Researcher: The target is an antibiotic biosynthesis monooxygenase from Sphingomonadaceae.

Target sequence: MKIVIARAQVISDMREVFVGAAGACVAATRREPGCLAYDMYESLTEPGVFVAVEQWESEVAIDAHFLLPHTAAFLETAARCVTTPPLIEEYEASERRVR

Starting nanobody sequence: EVQLLESGGGLVQAGDSLRLSCAASGRTARILLMGWFRQAPGKEREFVAAIDWIGGNTYYADSVKGRFTISRDNAKNTVYLQMNSLKPEDTAIYYCAAARWFVPGRNPSESDFDYWGQGTQVTVSS

Predicted structure:
């Protein structure tokens, strides 16, 4: 199982554009084969900092996600909204425990 | 990971043309920007050209605008640099580079790129 955490700083004037595109991307991505969880959040203490938290069955599922039209549409919009390249971290998770 | 393999370098005369190719292999689905840098002897590596994988936007250093053209082949994850009207000042090792994210609104810098090829020599004699 793969965990992805992607952090980006959004230009304040572009926040509504980013949020709209992000919402569409979340809705479409959640329907993908191999997507276990997918959402985007804004930092409570750093306005304009957004974090995507994603769970995927495999690296293959992530690669397929990057080839889909809704992902390309989001990335095109996001590129105009962010101040710097996003920080993207990937983790291999061996076990999930719900407490 | 991603491996980048350059080809097409060589020795030519001033005014000639060359076409460089860079083939990306491995985990290429997440590559959003590919481009070329060059390093002449005793100089720092400098940006030449780049193309993104979203809108197909192209970026050029001022020194090569109008002479060089970057293009891509989406089916093969390959970029090409067509170099026309070559000058002795174009002599350098040309490096292919790839990035998982593209830089909005300006020419890319070295720090924007995650993966680098080994380079191919271009020599332009007078």
């Amino acid at each position: 199982m793969k965990i992805v955490i992607a952090r980006a700083q959004v230009i304040s004037d572009m926040r509504e554009v980013f949020v709209g595109a992000a919402g569409a991307c979340v809705a479409a991505t959640r329907r993908e084969p191999g997507c276990l969880a997918y959402d985007m959040y804004e930092s409570l203490t750093e306005p304009g900092v957004f974090v995507a938290v994603e769970q995927w069955e495999s690296e293959v599922a992530i690669d397929a996600h990057f080839l889909l039209p809704h992902t390309a549409a989001f990335l095109e919009t996001a590129a105009r909204c962010v101040t710097t390249p996003p920080l993207i971290e990937e983790y291999e998770a061996s076990e999930r425990r719900v407490r | 990971e991603v491996q980048l393999l350059e080809s097409g370098g060589g020795l030519v005369q001033a005014g000639d043309s060359l076409r460089l190719s860079c083939a990306a292999s491995g985990r290429t689905a997440r590559i959003l920007l590919m481009g070329w840098f060059r390093q002449a002897p005793g100089k720092e590596r400098e940006f030449v050209a780049a193309i993104d994988w979203i809108g197909g936007n192209t970026y050029y250093a001022d020194s090569v605008k109008g002479r060089f053209t970057i293009s891509r082949d989406n089916a093969k994850n390959t970029v090409y640099l067509q170099m026309n009207s070559l000058k002795p000042e174009d002599t350098a090792i040309y490096y292919c580079a790839a990035a998982r994210w593209f830089v909005p609104g300006r020419n890319p810098s070295e720090s924007d790129f995650d993966y680098w090829g080994q380079g191919t020599q271009v020599t332009v004699s007078s």

Modeller: Every complex discussed here is a computed structure, so the binding outcomes are likewise predictions, not measurements.

Researcher: Numbering sequentially along each chain, what does Leu32Met+Pro104Phe do in the binder's CDR1 and CDR3?

Modeller: Predicted affinity is essentially unchanged, so the starting design remains the running best. Met32 keeps leucine's contact with target Leu75 and also reaches Phe66, while Phe104 rests on target Ala79 as proline does. Elsewhere, binder Ile54 trades target Leu75 for Ala72, binder Phe102 gains Leu75, and binder Trp101 loses Ala79 and Val82. These gains and losses may cancel out.

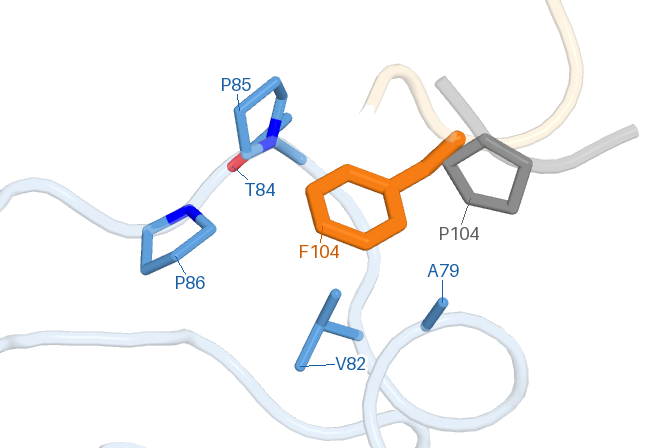
Pro104Phe, with the old side chain in gray, the new one in orange, and target residues including Ala79, Val82 and Pro85 in blue. Throughout, dashed lines are the polar contacts of just the one model drawn; only those that persist from model to model count as bonds in the text.

Researcher: What about Arg30Met in CDR1?

Modeller: It is predicted to strengthen binding and becomes the running best. Arg30 lies against target Ile62 and Phe66 and forms salt bridges with Asp63 and Glu90; Met30 keeps only Phe66. However, binder Arg27 now settles against Asp63 and takes over the bridge to Glu90. The arginines may have been competing for the same acidic patch.

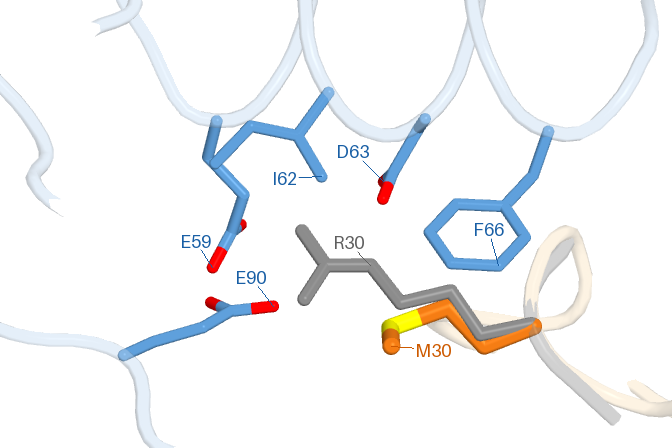
Arg30Met beside target Glu59, Ile62, Asp63, Phe66 and Glu90.

Researcher: With Met30 in place, how does Trp101Ile in CDR3 fare?

Modeller: The variant is far less likely to bind, by the model, and is dropped. Trp101 spreads across a nonpolar target surface made of Leu75, Ala78, Ala79, Val82, Pro85 and Pro86. With isoleucine, the binder cannot be placed reliably. A short, branched side chain probably cannot cover what the broad indole ring does.

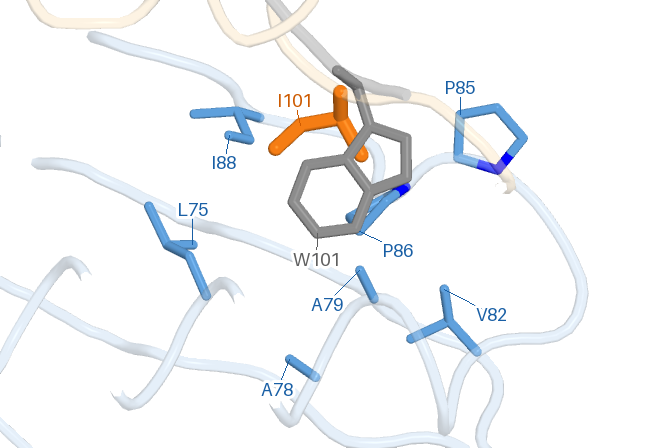
Trp101Ile among target residues including Leu75, Val82, Pro85 and Pro86.

Researcher: And Trp53Arg in CDR2?

Modeller: Predicted affinity increases greatly, making this the running best. Trp53 has no consistent contact with the target, whereas Arg53 forms a hydrogen bond to the backbone of target Phe66. Arginine's long, flexible side chain ends in hydrogen-bond donors, which plausibly lets it reach a backbone carbonyl that the rigid tryptophan cannot.

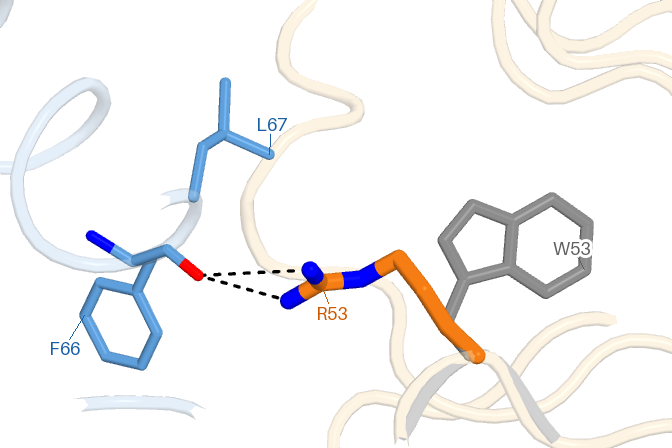
Trp53Arg near target Phe66 and Leu67.

Researcher: What comes of Met30Ile+Val103Thr, in CDR1 and CDR3?

Modeller: The pair is computed to be favorable, and both substitutions join Arg53 in the running best. Met30 leans on target Phe66, while Ile30 only grazes target Asp63. Neither valine nor the similarly shaped but more polar threonine at 103 engages the target consistently. The contacts do not explain the gain, and neither substitution can be credited separately.

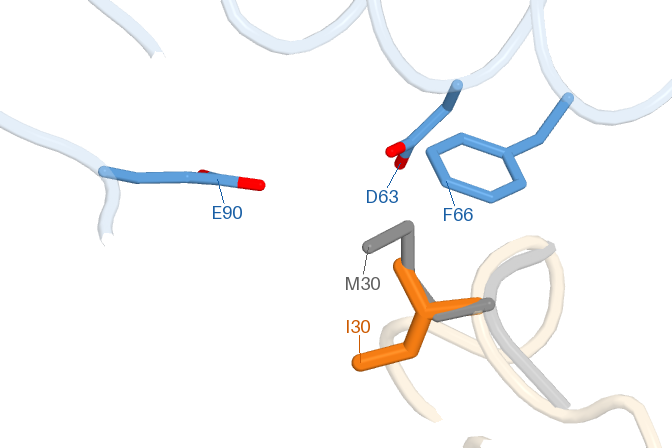
Met30Ile with target Asp63, Phe66 and Glu90.

Researcher: How does that design respond to Phe102Arg in CDR3?

Modeller: The substitution is predicted to weaken binding, so Phe102 stays. Its ring sits against target Ala79, which arginine hardly reaches. Alanine's methyl group offers nothing to pair with a charge, so the likely cost is a nonpolar contact lost without compensation.

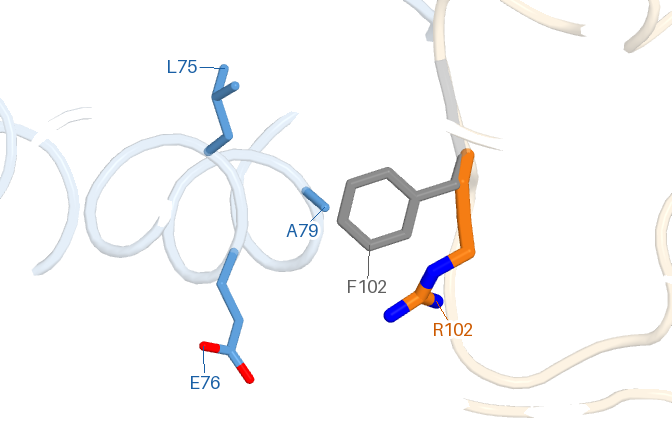
Phe102Arg alongside target Leu75, Glu76 and Ala79.

Researcher: What about a small side chain there, with Phe102Ser?

Modeller: Predicted affinity decreases again, and the running best is unchanged. Serine also makes only a glancing contact with target Ala79. Since a long charged residue and a small polar one both fall short, the position seems to benefit from phenylalanine's hydrophobic bulk.

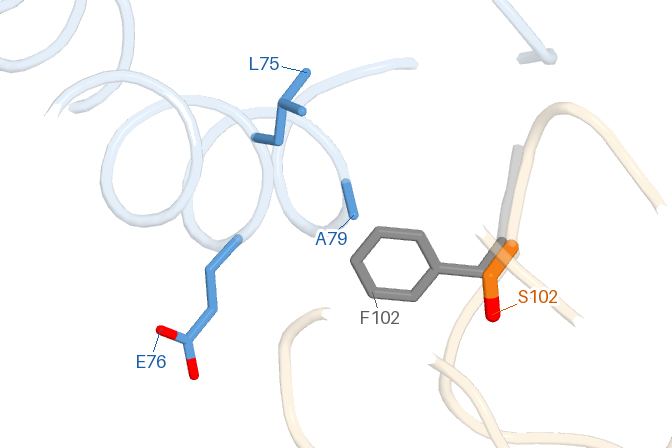
Phe102Ser alongside target Leu75, Glu76 and Ala79.

Researcher: Staying in CDR3, what does Pro104Arg do?

Modeller: It is predicted to impair binding severely and is not kept. Arg104 preserves proline's contact with target Ala79 and adds a salt bridge to target Glu76, so the contacts alone do not account for the result. Lost loop rigidity is an incomplete explanation, because phenylalanine is tolerated here alongside Leu32Met in the first round. Perhaps drawing a charge partly out of water costs more than the bridge returns.

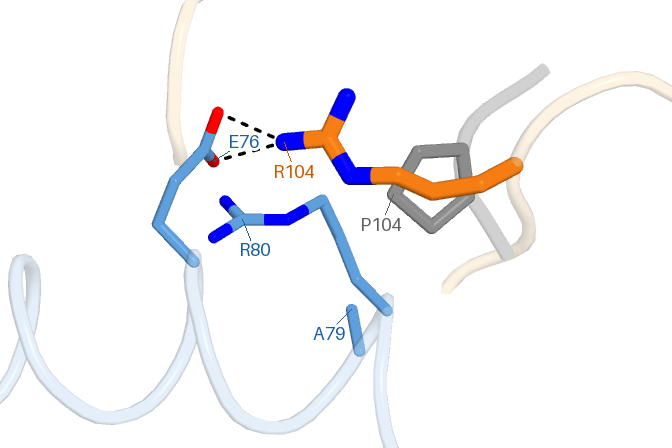
Pro104Arg next to target Glu76, Ala79 and Arg80.

Researcher: How does Trp101Tyr, exchanging one aromatic residue for another in CDR3, compare?

Modeller: It is computed to be highly unfavorable, and tryptophan is retained. Where Trp101 spans the target patch from Leu75 to Pro86, the tyrosine variant yields no trustworthy arrangement of the complex. Its smaller ring and polar hydroxyl may suit that hydrophobic surface poorly.

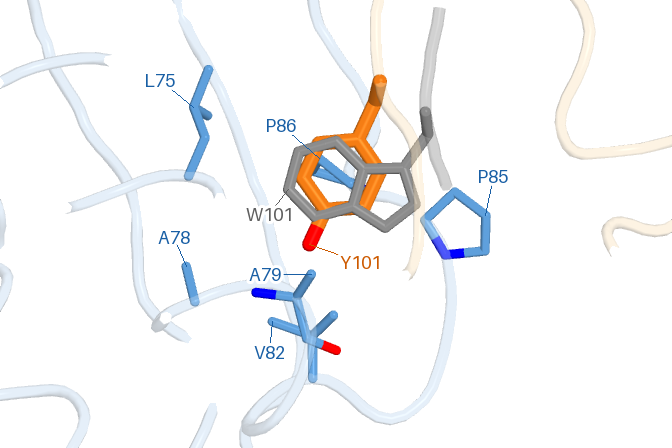
Trp101Tyr with target Leu75, Ala78, Ala79, Val82, Pro85 and Pro86.

Researcher: Back in CDR1, what happens with Arg27Ile?

Modeller: By the model, binding becomes much less likely, so Arg27 stays. In the running best it lies along target Glu59 and Asp63 and forms salt bridges with both, as well as with Glu90. The isoleucine variant has no dependable binding geometry. A hydrocarbon side chain cannot pair with those carboxylates, so the substitution probably removes an electrostatic anchor.

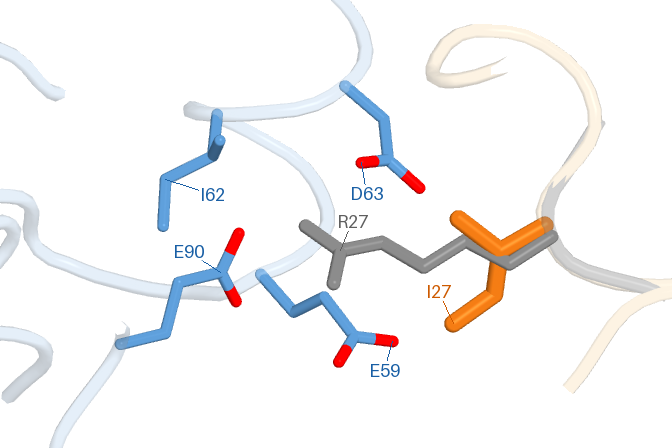
Arg27Ile, overlaid on the earlier design's pose, with target Glu59, Ile62, Asp63 and Glu90.

Researcher: What does Leu32Met in CDR1 do on its own?

Modeller: It is predicted to weaken binding and is set aside. Methionine again keeps target Leu75 and adds Phe66, but binder Ile54 loses its hold on Leu75. Branched leucine may fit better with its neighbors there. The running best has changed since the first round, so this does not show that Pro104Phe was compensating in that pair.

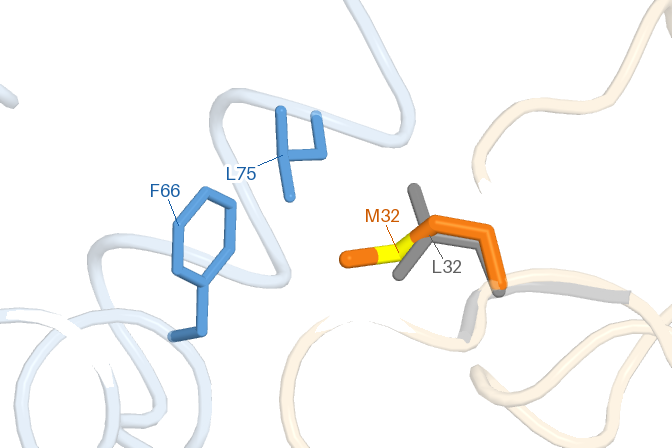
Leu32Met beside target Phe66 and Leu75.

Researcher: And Ala29Gly+Arg53Asn, across CDR1 and CDR2?

Modeller: Predicted affinity decreases sharply, and neither substitution is carried forward. Ala29 nestles against target Asp63 and Leu67, whereas glycine, lacking the methyl group, merely brushes Asp63 and Phe66. Asn53 loses the hydrogen bond to the target's Phe66 backbone, possibly because it is too short. Binder Ile30 gains contact with Phe66, apparently not enough to compensate. Either substitution, or both, could be responsible.

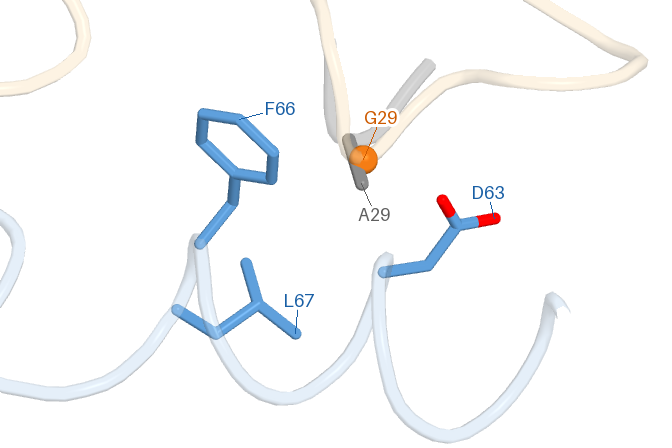
Ala29Gly near target Asp63, Phe66 and Leu67.

Researcher: What about Arg27Lys, which keeps the positive charge in CDR1?

Modeller: It is predicted to weaken binding greatly, leaving the running best as it is. Arginine bridges target Glu59, Asp63 and Glu90, but with lysine no convincing complex emerges. Taken with the isoleucine result, this suggests that charge alone is insufficient. Arginine's broad guanidinium group can engage several carboxylates at once, which is harder for lysine's compact amino group.

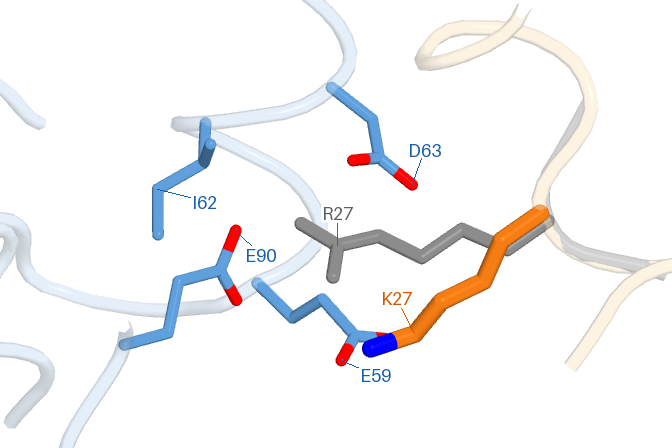
Arg27Lys, overlaid on the earlier design's pose, with target Glu59, Ile62, Asp63 and Glu90.

Researcher: How does Trp101Phe fare in CDR3?

Modeller: It is computed to be strongly unfavorable and is discarded. Phenylalanine still meets target Ala79, Val82, Pro85 and Pro86, but gives up Leu75 and Ala78. Binder Phe102 also loses Ala79, while binder Ile30 gains Phe66. With no hydroxyl here to blame, insufficient ring size becomes a likelier explanation for the tyrosine result too.

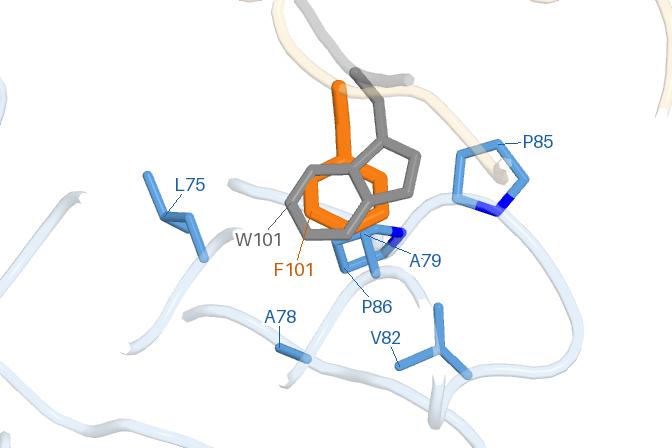
Trp101Phe with target Leu75, Ala78, Ala79, Val82, Pro85 and Pro86.

Researcher: And a flexible side chain at that position, Trp101Met?

Modeller: Predicted affinity decreases steeply, so Trp101 remains. Methionine touches target Pro86 and newly reaches Ile88, but leaves Leu75, Ala78, Ala79, Val82 and Pro85. Binder Ile30 again picks up target Phe66. Hydrophobicity alone seems inadequate, since a slender chain cannot reproduce tryptophan's wide, flat face.

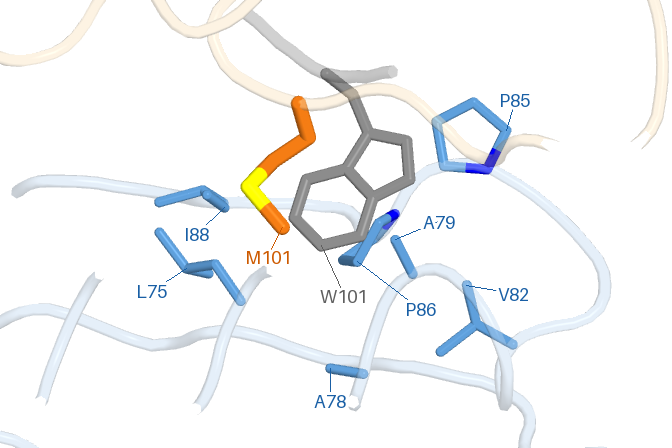
Trp101Met among target residues including Leu75, Ala79, Pro86 and Ile88.

Researcher: What does Arg53Phe do in CDR2?

Modeller: It is predicted to impair binding, and Arg53 is kept. The hydrogen bond to the backbone of target Phe66 disappears, and phenylalanine, like the original tryptophan, finds no lasting contact. Its side chain has no donor, which fits the idea that this position needs both reach and hydrogen bonding.

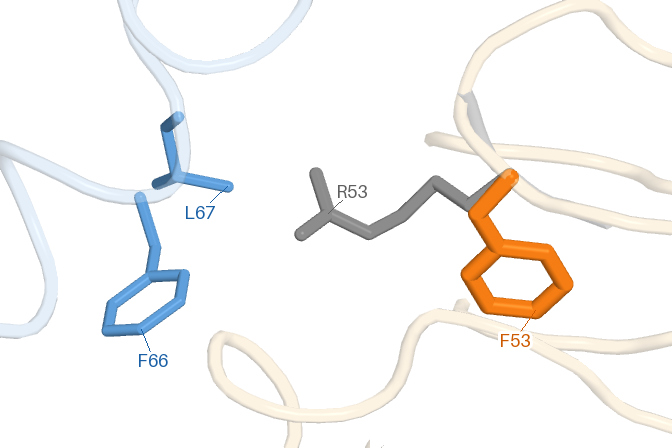
Arg53Phe near target Phe66 and Leu67.

Researcher: Which design is best overall?

Modeller: The one carrying Arg30Ile+Trp53Arg+Val103Thr relative to the start. It is predicted to bind far more strongly than the starting nanobody, and its interface is modelled with confidence.

Final sequence: EVQLLESGGGLVQAGDSLRLSCAASGRTAIILLMGWFRQAPGKEREFVAAIDRIGGNTYYADSVKGRFTISRDNAKNTVYLQMNSLKPEDTAIYYCAAARWFTPGRNPSESDFDYWGQGTQVTVSS

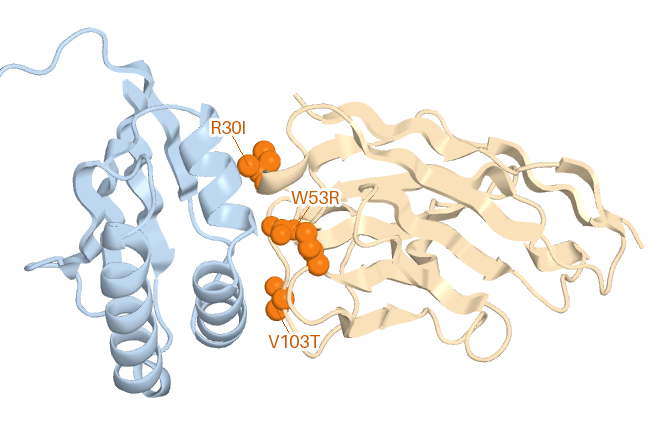
The whole final complex, with the target in pale blue, the binder in pale orange, and side chains that differ from the start as orange spheres.

Researcher: So what does this target want from a binder?

Modeller: The predictions favor arginine at binder position 27 for the target's acidic Glu59, Asp63 and Glu90, tryptophan at 101 for the nonpolar patch from Leu75 to Pro86, and arginine at 53 to reach the Phe66 backbone.

Around these, they favor nonpolar support from the binder: Leu32 on target Leu75 and Phe102 on target Ala79. Binder Pro104 also rests on Ala79, and binder Ala29 on Asp63 and Leu67, although the alanine's contribution is never isolated. Binder Ile54 contacts target Ala72, Leu75 and Glu76 but is never varied. Position 30 does better with an uncharged, hydrophobic residue than with arginine, with Ile30 and Thr103 supported only as a pair.

The predictions argue against smaller side chains at 101, polar ones at 102, aromatic ones at 53, methionine alone at 32, arginine at 104, and even lysine at 27. An added contact or salt bridge does not by itself raise predicted affinity, so judge each substitution by its effect on the whole interface.